# Redesigning a minibinder against an M15 family metallopeptidase

The target is an M15 family metallopeptidase from Oscillospiraceae, or possibly one domain of it.

Target sequence: MDTRAAGPMRQMIADARAQGVELLLCSAYRTRARQEVNFQNSVDTYMAMGYSEDQAVMATARLIAVPGTSEHETGLAADIVTPSYQRLDAGYAGTKAAKWLLENAASYGFVLRYPEDKTEITGIDYEPWHYRYVGVEAAKEIMAQGLCLEEYVALRERQDA

Starting binder sequence: MEKIPLKEAKKAFLRAVRENRPSEDGLKELIRLRNRLFDEADENGEDEVTVEELRRIIREFQQ

Folding the sequences together gives this model.
């Protein structure tokens, strides 16, 4: 994990635990080569279900960031689950850990990267476990306004023009 | 603890998908779980996974 995010992550986990919420860091870093393998393996899986190659690539791209674009490659992204629920599906959103993160992660500089209502903007389906470090001031603004990162960047670019 | 190479684990995974034909949502979860398992092996510098871990993921299809 990037050094800017590692301290805030440790503090967030410690503070959550003090409140009776167990956070489990699954994966914070993935190489581009690993991302390429994950992407191709997922394409192959859709093809095993009978998808054409083109259909499998399109379906995979909604699930897995295209190699070279994944935030796990930067060390600023983290998959965060809880010992009692480690499945990577929408059901995680109902856990105490997922709720705690929605309410508190921004105070540590992390945002929910792929919100349920932003799929058309982010291009990635809802991932209640996927958090991205952006710094506390940005994180608080993003989450308070109900934005995704793409929307926030667009707003900042307009303000800087 | 019994281990198999990632290449063989991928083949077993694809076979389970063909045999169980999970729903679209089930398939997405399956892909995510497989990728997490393989990422964990790579983070440890390994090109193998345990048979137990693979069977755990496959059993998710069978429920």
């Amino acid at each position: 994990m990037d050094t800017r995010a590692a301290g805030p992550m440790r503090q967030m986990i410690a503070d959550a635990r003090a409140q009776g919420v167990e956070l489990l860091l699954c994966s914070a870093y993935r190489t581009r080569a690993r991302q390429e393998v994950n992407f191709q393996n997922s394409v192959d899986t859709y093809m095993a279900m009978g998808y054409s190659e083109d259909q499998a690539v399109m379906a995979t791209a909604r699930l897995i960031a295209v190699p070279g674009t994944s935030e796990h490659e930067t060390g600023l992204a983290a998959d965060i689950v809880t010992p009692s629920y480690q499945r990577l599906d929408a059901g995680y959103a109902g856990t105490k850990a997922a709720k705690w993160l929605l309410e508190n992660a921004a105070s540590y500089g992390f945002v929910l990267r792929y919100p349920e209502d932003k799929t058309e903007i982010t291009g990635i389906d809802y991932e209640p476990w996927h958090y991205r470090y952006v710094g506390v001031e940005a994180a608080k603004e993003i989450m308070a306004q109900g934005l995704c990162l793409e929307e926030y960047v667009a707003l900042r670019e307009r303000q800087d023009a | 603890m019994e281990k198999i190479p990632l290449k063989e684990a991928k083949k077993a995974f694809l076979r389970a998908v063909r045999e169980n034909r999970p729903s679209e949502d089930g398939l997405k979860e399956l892909i995510r779980l497989r990728n997490r398992l393989f990422d964990e092996a790579d983070e440890n510098g390994e090109d193998e996974v345990t048979v137990e871990e693979l069977r755990r993921i496959i059993r998710e299809f069978q429920q």

All structures and binding changes described here are computational predictions, not experimental observations.

## Round 1: Glu29Thr/Asp39Asn/Thr50Ser

In the binder's second helix, Glu29 formed a salt bridge with target Arg87 but lay near the like-charged Asp89, while Asp39 paired with target Arg30 and Arg34. Thr50, in a strand, had no steady contact.

The modelled interface improved, and this variant became the current lead. The salt bridges at both positions disappeared, but Thr29 still touched target Asp89, and Asn39 touched target Arg34 and kept a hydrogen bond to Asn38. Ser50 stayed away. Relief of charge repulsion may have helped, though no replacement was tested alone.

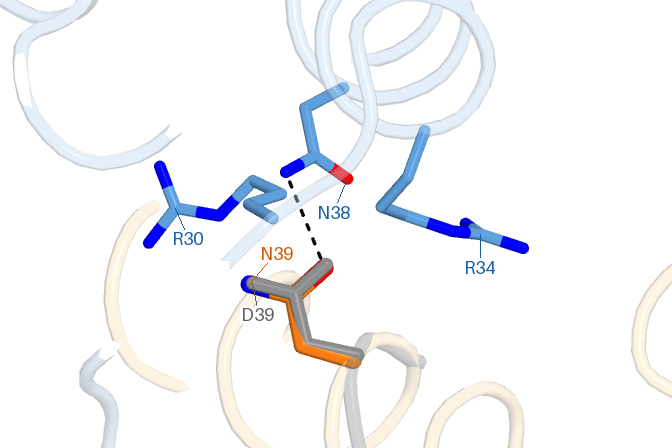
Asp39Asn beside target Arg30, Arg34 and Asn38, with the old side chain gray, the new one orange and target residues blue. Dashes in these pictures mark polar contacts in a single prediction; the description keeps to bonds found in a majority of the models.

## Round 2: Arg36Tyr

Binder Arg36, in the second helix, touched target Cys26 and hydrogen-bonded to both the backbone and side chain of Gln86.

Tyrosine was predicted to impair binding and was discarded. It kept the Cys26 contact but lost both hydrogen bonds, suggesting that a rigid ring could not match arginine's reach and multiple donors.

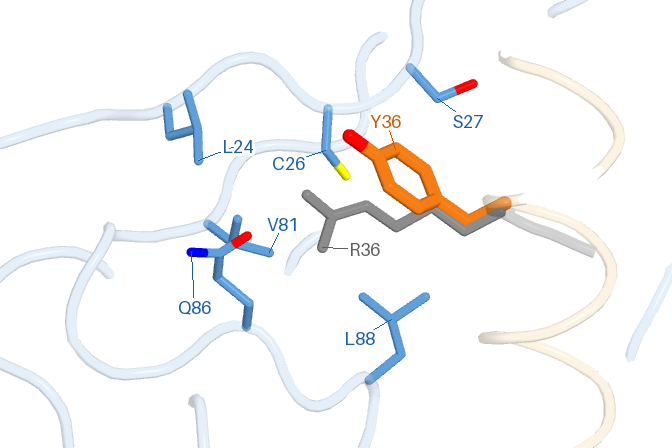
Arg36Tyr with target Cys26, Gln86 and Leu88.

## Round 3: Leu33Met

Leu33, also in the binder's second helix, rested against target Leu88.

With methionine the modelled interface improved, giving a new lead. Met33 touched both Arg87 and Leu88, probably because its longer, unbranched chain could extend along this target loop. Elsewhere, binder Leu14 gained contact with target Asp44, while binder Phe13 lost Thr45.

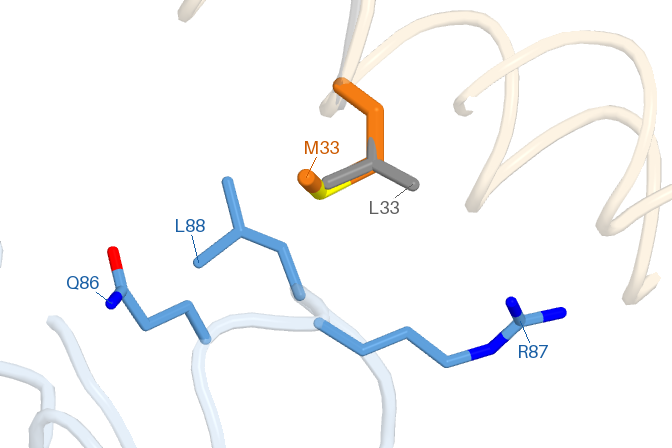
Leu33Met with target Gln86, Arg87 and Leu88.

## Round 4: Ile4Met/Phe38Gln/Asn44Ala

Binder Phe38, in the second helix, only grazed target Arg34 and Asn41. Ile4 in the first strand and Asn44 in the second helix had no steady target contacts.

Predicted binding was severely impaired, and the lead was unchanged. The variant could not be placed reliably on the target, leaving no contacts to explain the loss.

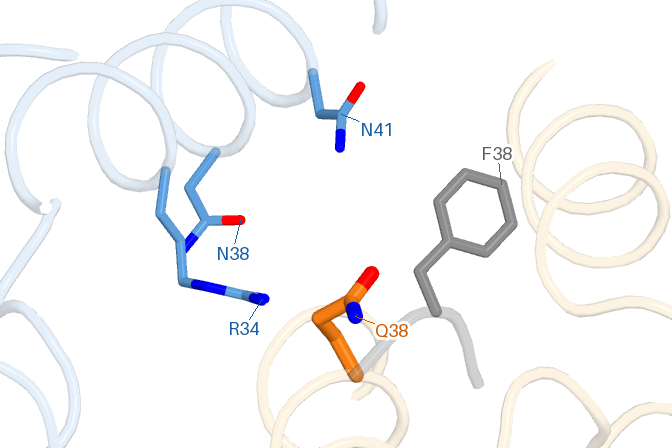
Phe38Gln with target Arg34, Asn38 and Asn41.

## Round 5: Glu40Ile/Glu60Ile

Glu40, in the binder's second helix, brushed target Cys26. Glu60, in the third, formed a salt bridge with target Arg87.

The modelled interface deteriorated sharply, and the pair was dropped. Again there was no trustworthy binding position. Isoleucine cannot make the Arg87 salt bridge, but either replacement could have been responsible.

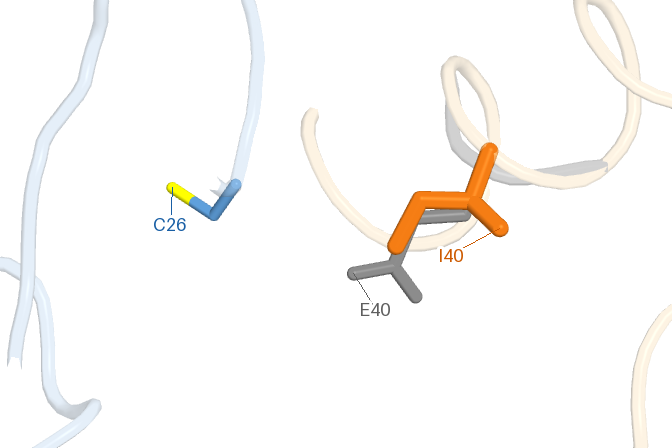
Glu40Ile near target Cys26, with the variant laid onto the earlier design's pose.

## Round 6: Phe38Gln

This round replaced only binder Phe38, with its faint contacts to target Arg34 and Asn41.

Glutamine was predicted to impair binding greatly and was not kept. The complex was too uncertain to interpret, but this replacement was evidently enough to produce a loss like that of round 4. Such light contacts did not explain it; the ring may have supported the binder's own structure.

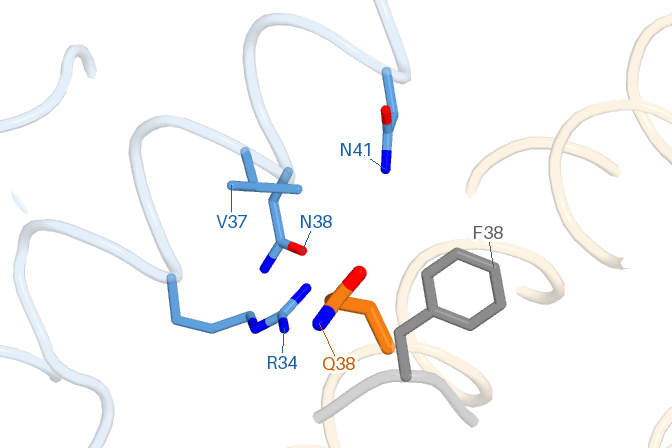
Phe38Gln near target Arg34, Val37, Asn38 and Asn41, with the variant laid onto the earlier design's pose.

## Round 7: Arg34Phe/Phe38Gln

Binder Arg34 touched target Asn41 and hydrogen-bonded to its backbone and to Thr45. Binder Phe38, one helical turn away, still barely reached the target.

Together the replacements were predicted to improve binding, and both entered the lead. Phe34 lay against target Asn41, and Gln38 skimmed target Arg34, Val37 and Asn41. Binder Phe13, Arg32 and Asn35 gained contacts with target Thr45, Leu63 and the Asn38 backbone, respectively.

Adding Phe34 had thus reversed the effect of Gln38. The ring had in effect moved one turn along the helix, perhaps restoring packing that round 6 removed. Arg34Phe was never tested alone.

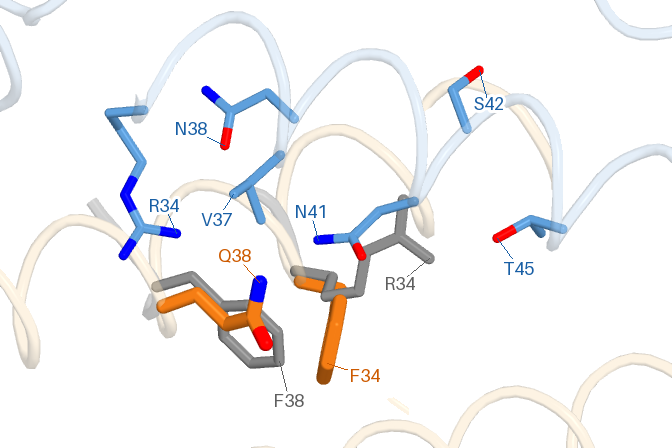
Arg34Phe/Phe38Gln with target Arg34, Val37, Asn41 and Thr45.

## Round 8: Leu6Phe

Leu6, in the binder's first helix, made no lasting contact with the target.

The modelled interface improved, and Phe6 joined the lead. The ring only just reached target Arg34, but binder Gln38 now hydrogen-bonded to that arginine. The benefit may have been indirect, with the larger side chain helping to position Gln38.

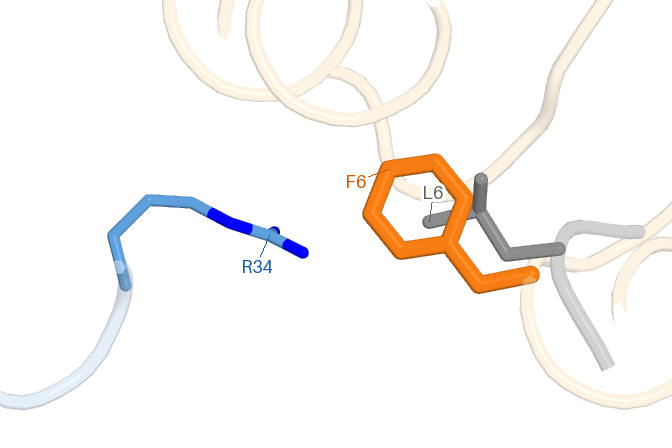
Leu6Phe near target Arg34.

## Round 9: Leu14Lys/Arg18Met

In the binder's first helix, Leu14 lay against target Asp44 and Thr45, and Arg18 against Ala48.

The pair was predicted to impair binding and was set aside. Met18 retained Ala48, while Lys14 touched Asp44 without forming a salt bridge. Both Lys14 and binder Leu27 lacked contact with target Thr45, so poorer nonpolar cover of that threonine was a plausible cause.

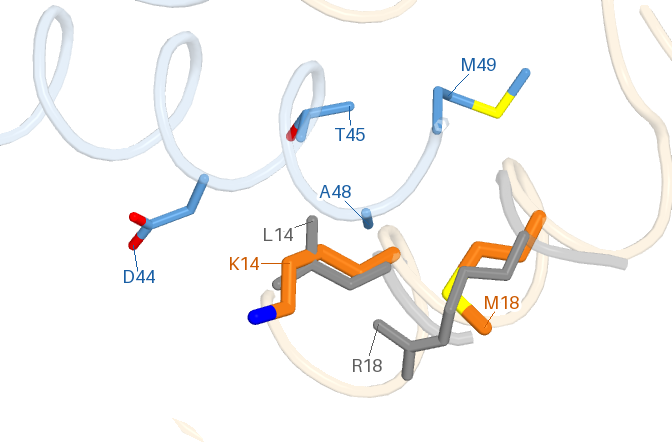
Leu14Lys/Arg18Met with target Asp44, Thr45 and Ala48.

## Round 10: Phe6Pro/Thr29Pro/Arg36Leu

Binder Phe6 grazed target Arg34, and Thr29 touched target Asp89. Binder Arg36 contacted target Cys26 and Leu88 and hydrogen-bonded to Gln86.

A large deterioration of the modelled interface followed, so the lead stood. Pro6 had no steady contact, Pro29 still touched Asp89, and Leu36 kept only Cys26. Binder Glu24 gained a hydrogen bond to target Tyr51, while binder Asn39 lost its bond to Asn38. Both the missing Gln86 bonds and proline's tendency to disrupt helices could have contributed.

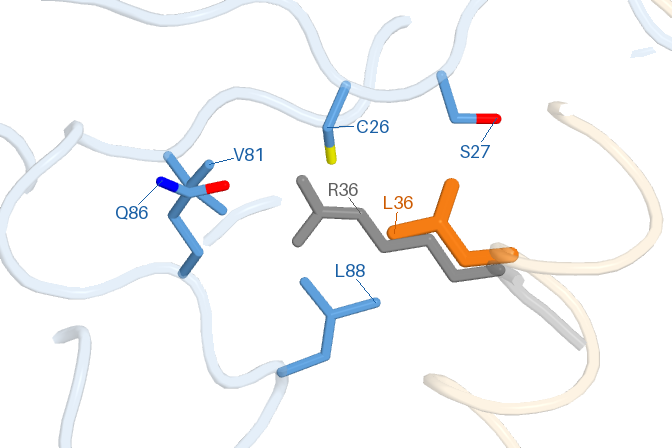
Arg36Leu with target Cys26, Gln86 and Leu88.

## Round 11: Met33Leu/Asn39Asp/Glu60Ile

Binder Met33 lay along target Arg87 and Leu88, Asn39 hydrogen-bonded to target Arg34 and Asn38, and Glu60 paired with target Arg87.

This combination was predicted to impair binding markedly and was rejected. Asp39 regained salt bridges to target Arg30 and Arg34, but Leu33 and Ile60 barely reached the Arg87 loop. A looser hold on that loop may have outweighed the restored charge pairs.

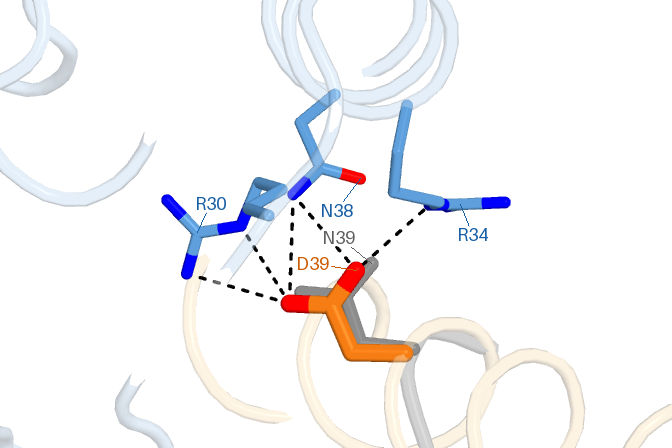
Asn39Asp with target Arg30, Arg34 and Asn38.

## Round 12: Lys10Gln/Leu14Ser/Glu60Val

Lys10, in the binder's first helix, hydrogen-bonded to target Asn41 and formed a salt bridge with Asp44. Binder Leu14 covered target Asp44 and Thr45, and Glu60 paired with target Arg87.

The modelled interface deteriorated, and none of the three was kept. Gln10 bonded to the target's Asn41 backbone, and both Gln10 and Ser14 bonded to Thr45. However, the Asp44 and Arg87 salt bridges vanished, and binder Leu27 again lost Thr45. The new hydrogen bonds apparently did not make up for lost charge pairing and packing.

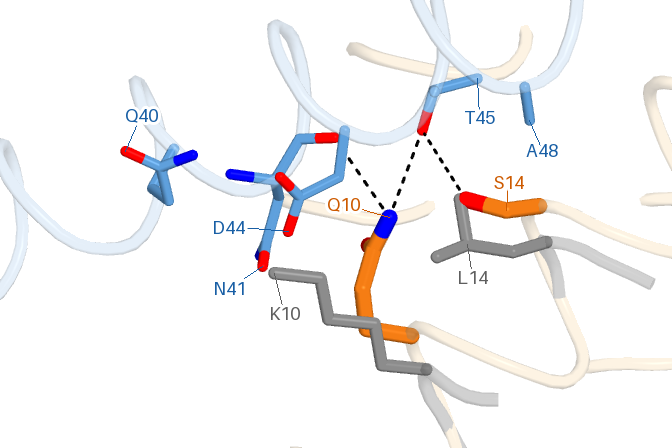
Lys10Gln/Leu14Ser with target Asn41, Asp44 and Thr45.

## Round 13: Lys28Leu/Phe61Trp

Lys28, in the binder's second helix, touched target Leu63 and formed a salt bridge with Asp125. Phe61, in the third, rested on target Arg87.

Predicted binding was strongly impaired, and the lead stayed as it was. Leu28 kept Leu63 but could not pair with Asp125, and the bulkier Trp61 made no steady target contact. Either loss might have accounted for the result.

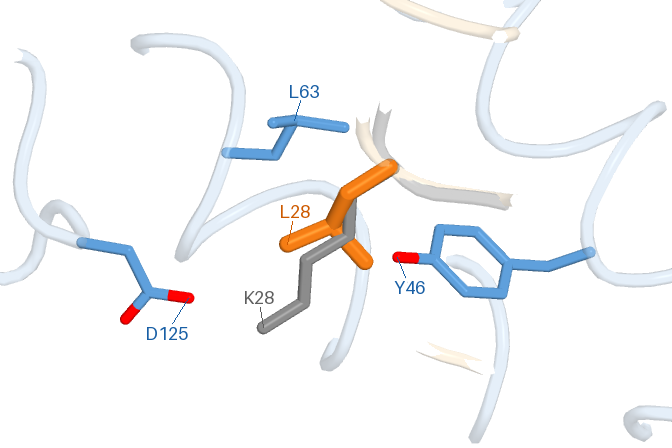
Lys28Leu with target Tyr46, Leu63 and Asp125.

## Round 14: Phe34Leu

Binder Phe34 lay against Asn41 in a target helix.

The modelled interface deteriorated with leucine, so phenylalanine remained. Leu34 still touched Asn41, and binder Phe6 and Gln38 gained packing contacts, but binder Asn39 lost its hydrogen bond to target Arg34. These mixed changes gave no clear explanation, although a need for a ring here would fit rounds 6 and 7.

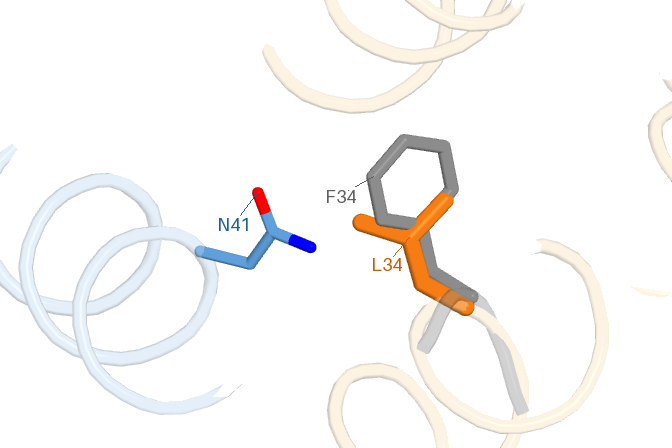
Phe34Leu against target Asn41.

## Round 15: Ile31Tyr/Asn35Arg

Midway along the binder's second helix, Ile31 nestled among target Ser42, Thr45, Tyr46 and Leu63. Binder Asn35 hydrogen-bonded to target Asn41 and the backbone of Asn38.

The two replacements were predicted to impair binding severely and were abandoned. Tyr31 bonded to the target's Asn38 backbone and touched Asn41, Ser42 and Ile64, giving up most of isoleucine's partners. Arg35 lost the asparagine's hydrogen bonds and brought positive charge near target Arg30. Crowding and repulsion were both plausible causes.

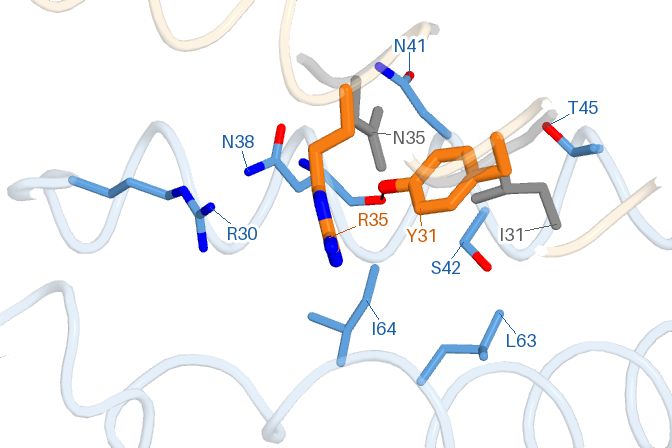
Ile31Tyr/Asn35Arg with target Arg30, Asn38, Ser42, Thr45, Leu63 and Ile64.

## Round 16: Arg21Leu

Arg21, in the loop between the binder's first two helices, hydrogen-bonded to the backbone of target Met49.

Leucine was predicted to impair binding and was not adopted. It packed against Met49 instead, suggesting that a nonpolar contact was worth less here than the backbone hydrogen bond.

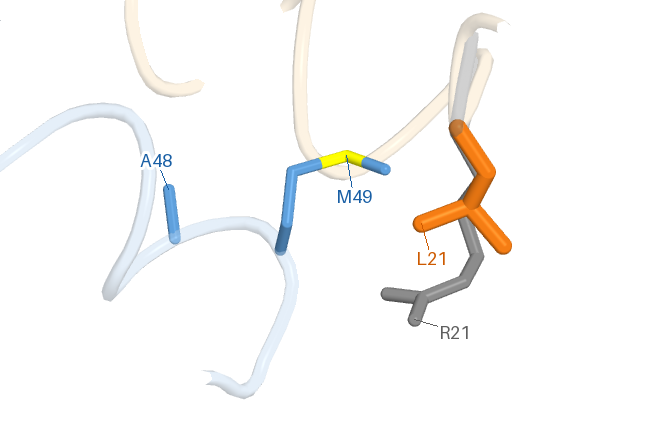
Arg21Leu with target Ala48 and Met49.

## Round 17: Arg32Lys

Arg32, in the binder's second helix, contacted target Leu63, Leu88 and Trp129 and hydrogen-bonded to the Leu88 backbone.

Although the charge was conserved, the modelled interface deteriorated greatly, and arginine stayed. Lys32 kept the same packing partners and gained a salt bridge to target Glu127, but lost the backbone bond. The site probably depended on arginine's flat, hydrogen-bonding guanidinium group more than on charge alone.

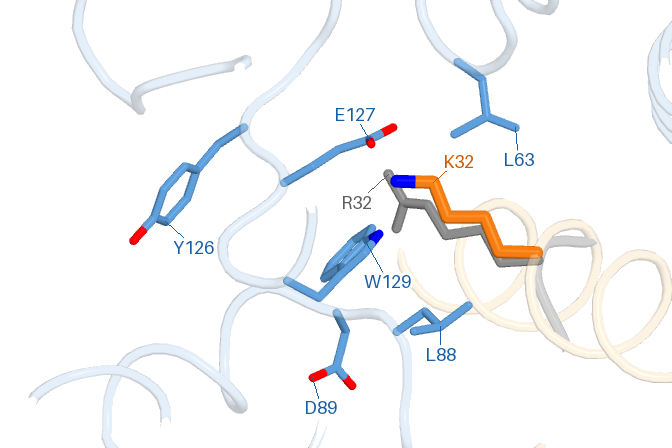
Arg32Lys with target Leu63, Leu88, Glu127 and Trp129.

## Round 18: Val17Leu/Arg36Gln/Gln38Phe

Val17, in the binder's first helix, touched target Thr45 and Met49. Binder Arg36 hydrogen-bonded to target Gln86, and binder Gln38 to target Arg34 and Asn41.

The set was predicted to impair binding heavily and was discarded. Leu17 barely reached valine's partners, Gln36 traded the Gln86 bonds for one to the target's Cys26 backbone, and Phe38 merely grazed target Arg34. Binder Leu14, Pro22 and Leu27 also lost contacts. The damage was widespread and could not be assigned to one replacement.

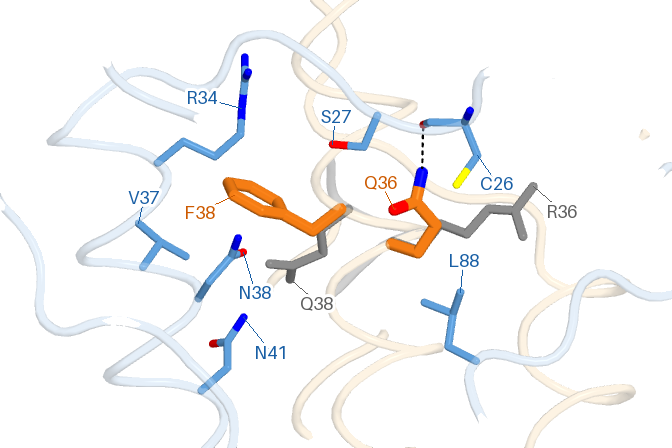
Arg36Gln/Gln38Phe with target Cys26, Arg34, Asn41 and Leu88.

## The final design

The best design was the lead from round 8, carrying Leu6Phe/Glu29Thr/Leu33Met/Arg34Phe/Phe38Gln/Asp39Asn/Thr50Ser. Its interface was modelled with confidence, and it was predicted to bind far better than the starting design.

Final binder sequence: MEKIPFKEAKKAFLRAVRENRPSEDGLKTLIRMFNRLQNEADENGEDEVSVEELRRIIREFQQ

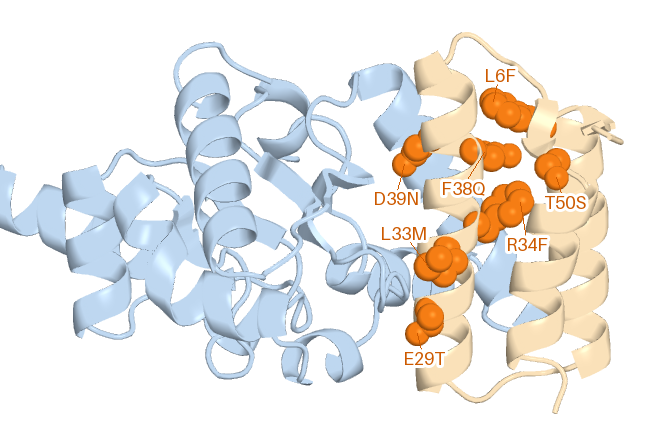
The final complex, with the target pale blue, the binder pale orange and side chains that differ from the start as orange spheres.

## What this target wants from a binder

The predictions favored a second helix that gripped the target's Gln86 to Leu88 loop, using arginines at binder positions 32 and 36 for hydrogen bonds and methionine at 33 for packing. They also favored binder Arg21 for bonding to the target's Met49 backbone. Beside target Arg34 and Asn41, binder Gln38 was favored in the company of Phe34, with Phe6 adding a further gain.

Other preferences were less certain because they came from combined replacements. Nonpolar binder Leu14, Val17 and Ile31 suited the surface around target Thr45, and neutral, polar Asn35 and Asn39 suited target Asn38. Binder Lys10, Lys28 and Glu60 supplied charge partners for target Asp44, Asp125 and Arg87.

The predictions argued against replacing the hydrogen-bonding arginines, even with lysine at binder position 32, and against using Gln38 without Phe34. More tentatively, they discouraged helical prolines, a bulky residue at binder position 31, positive charge near target Arg30 and negative charge near target Asp89.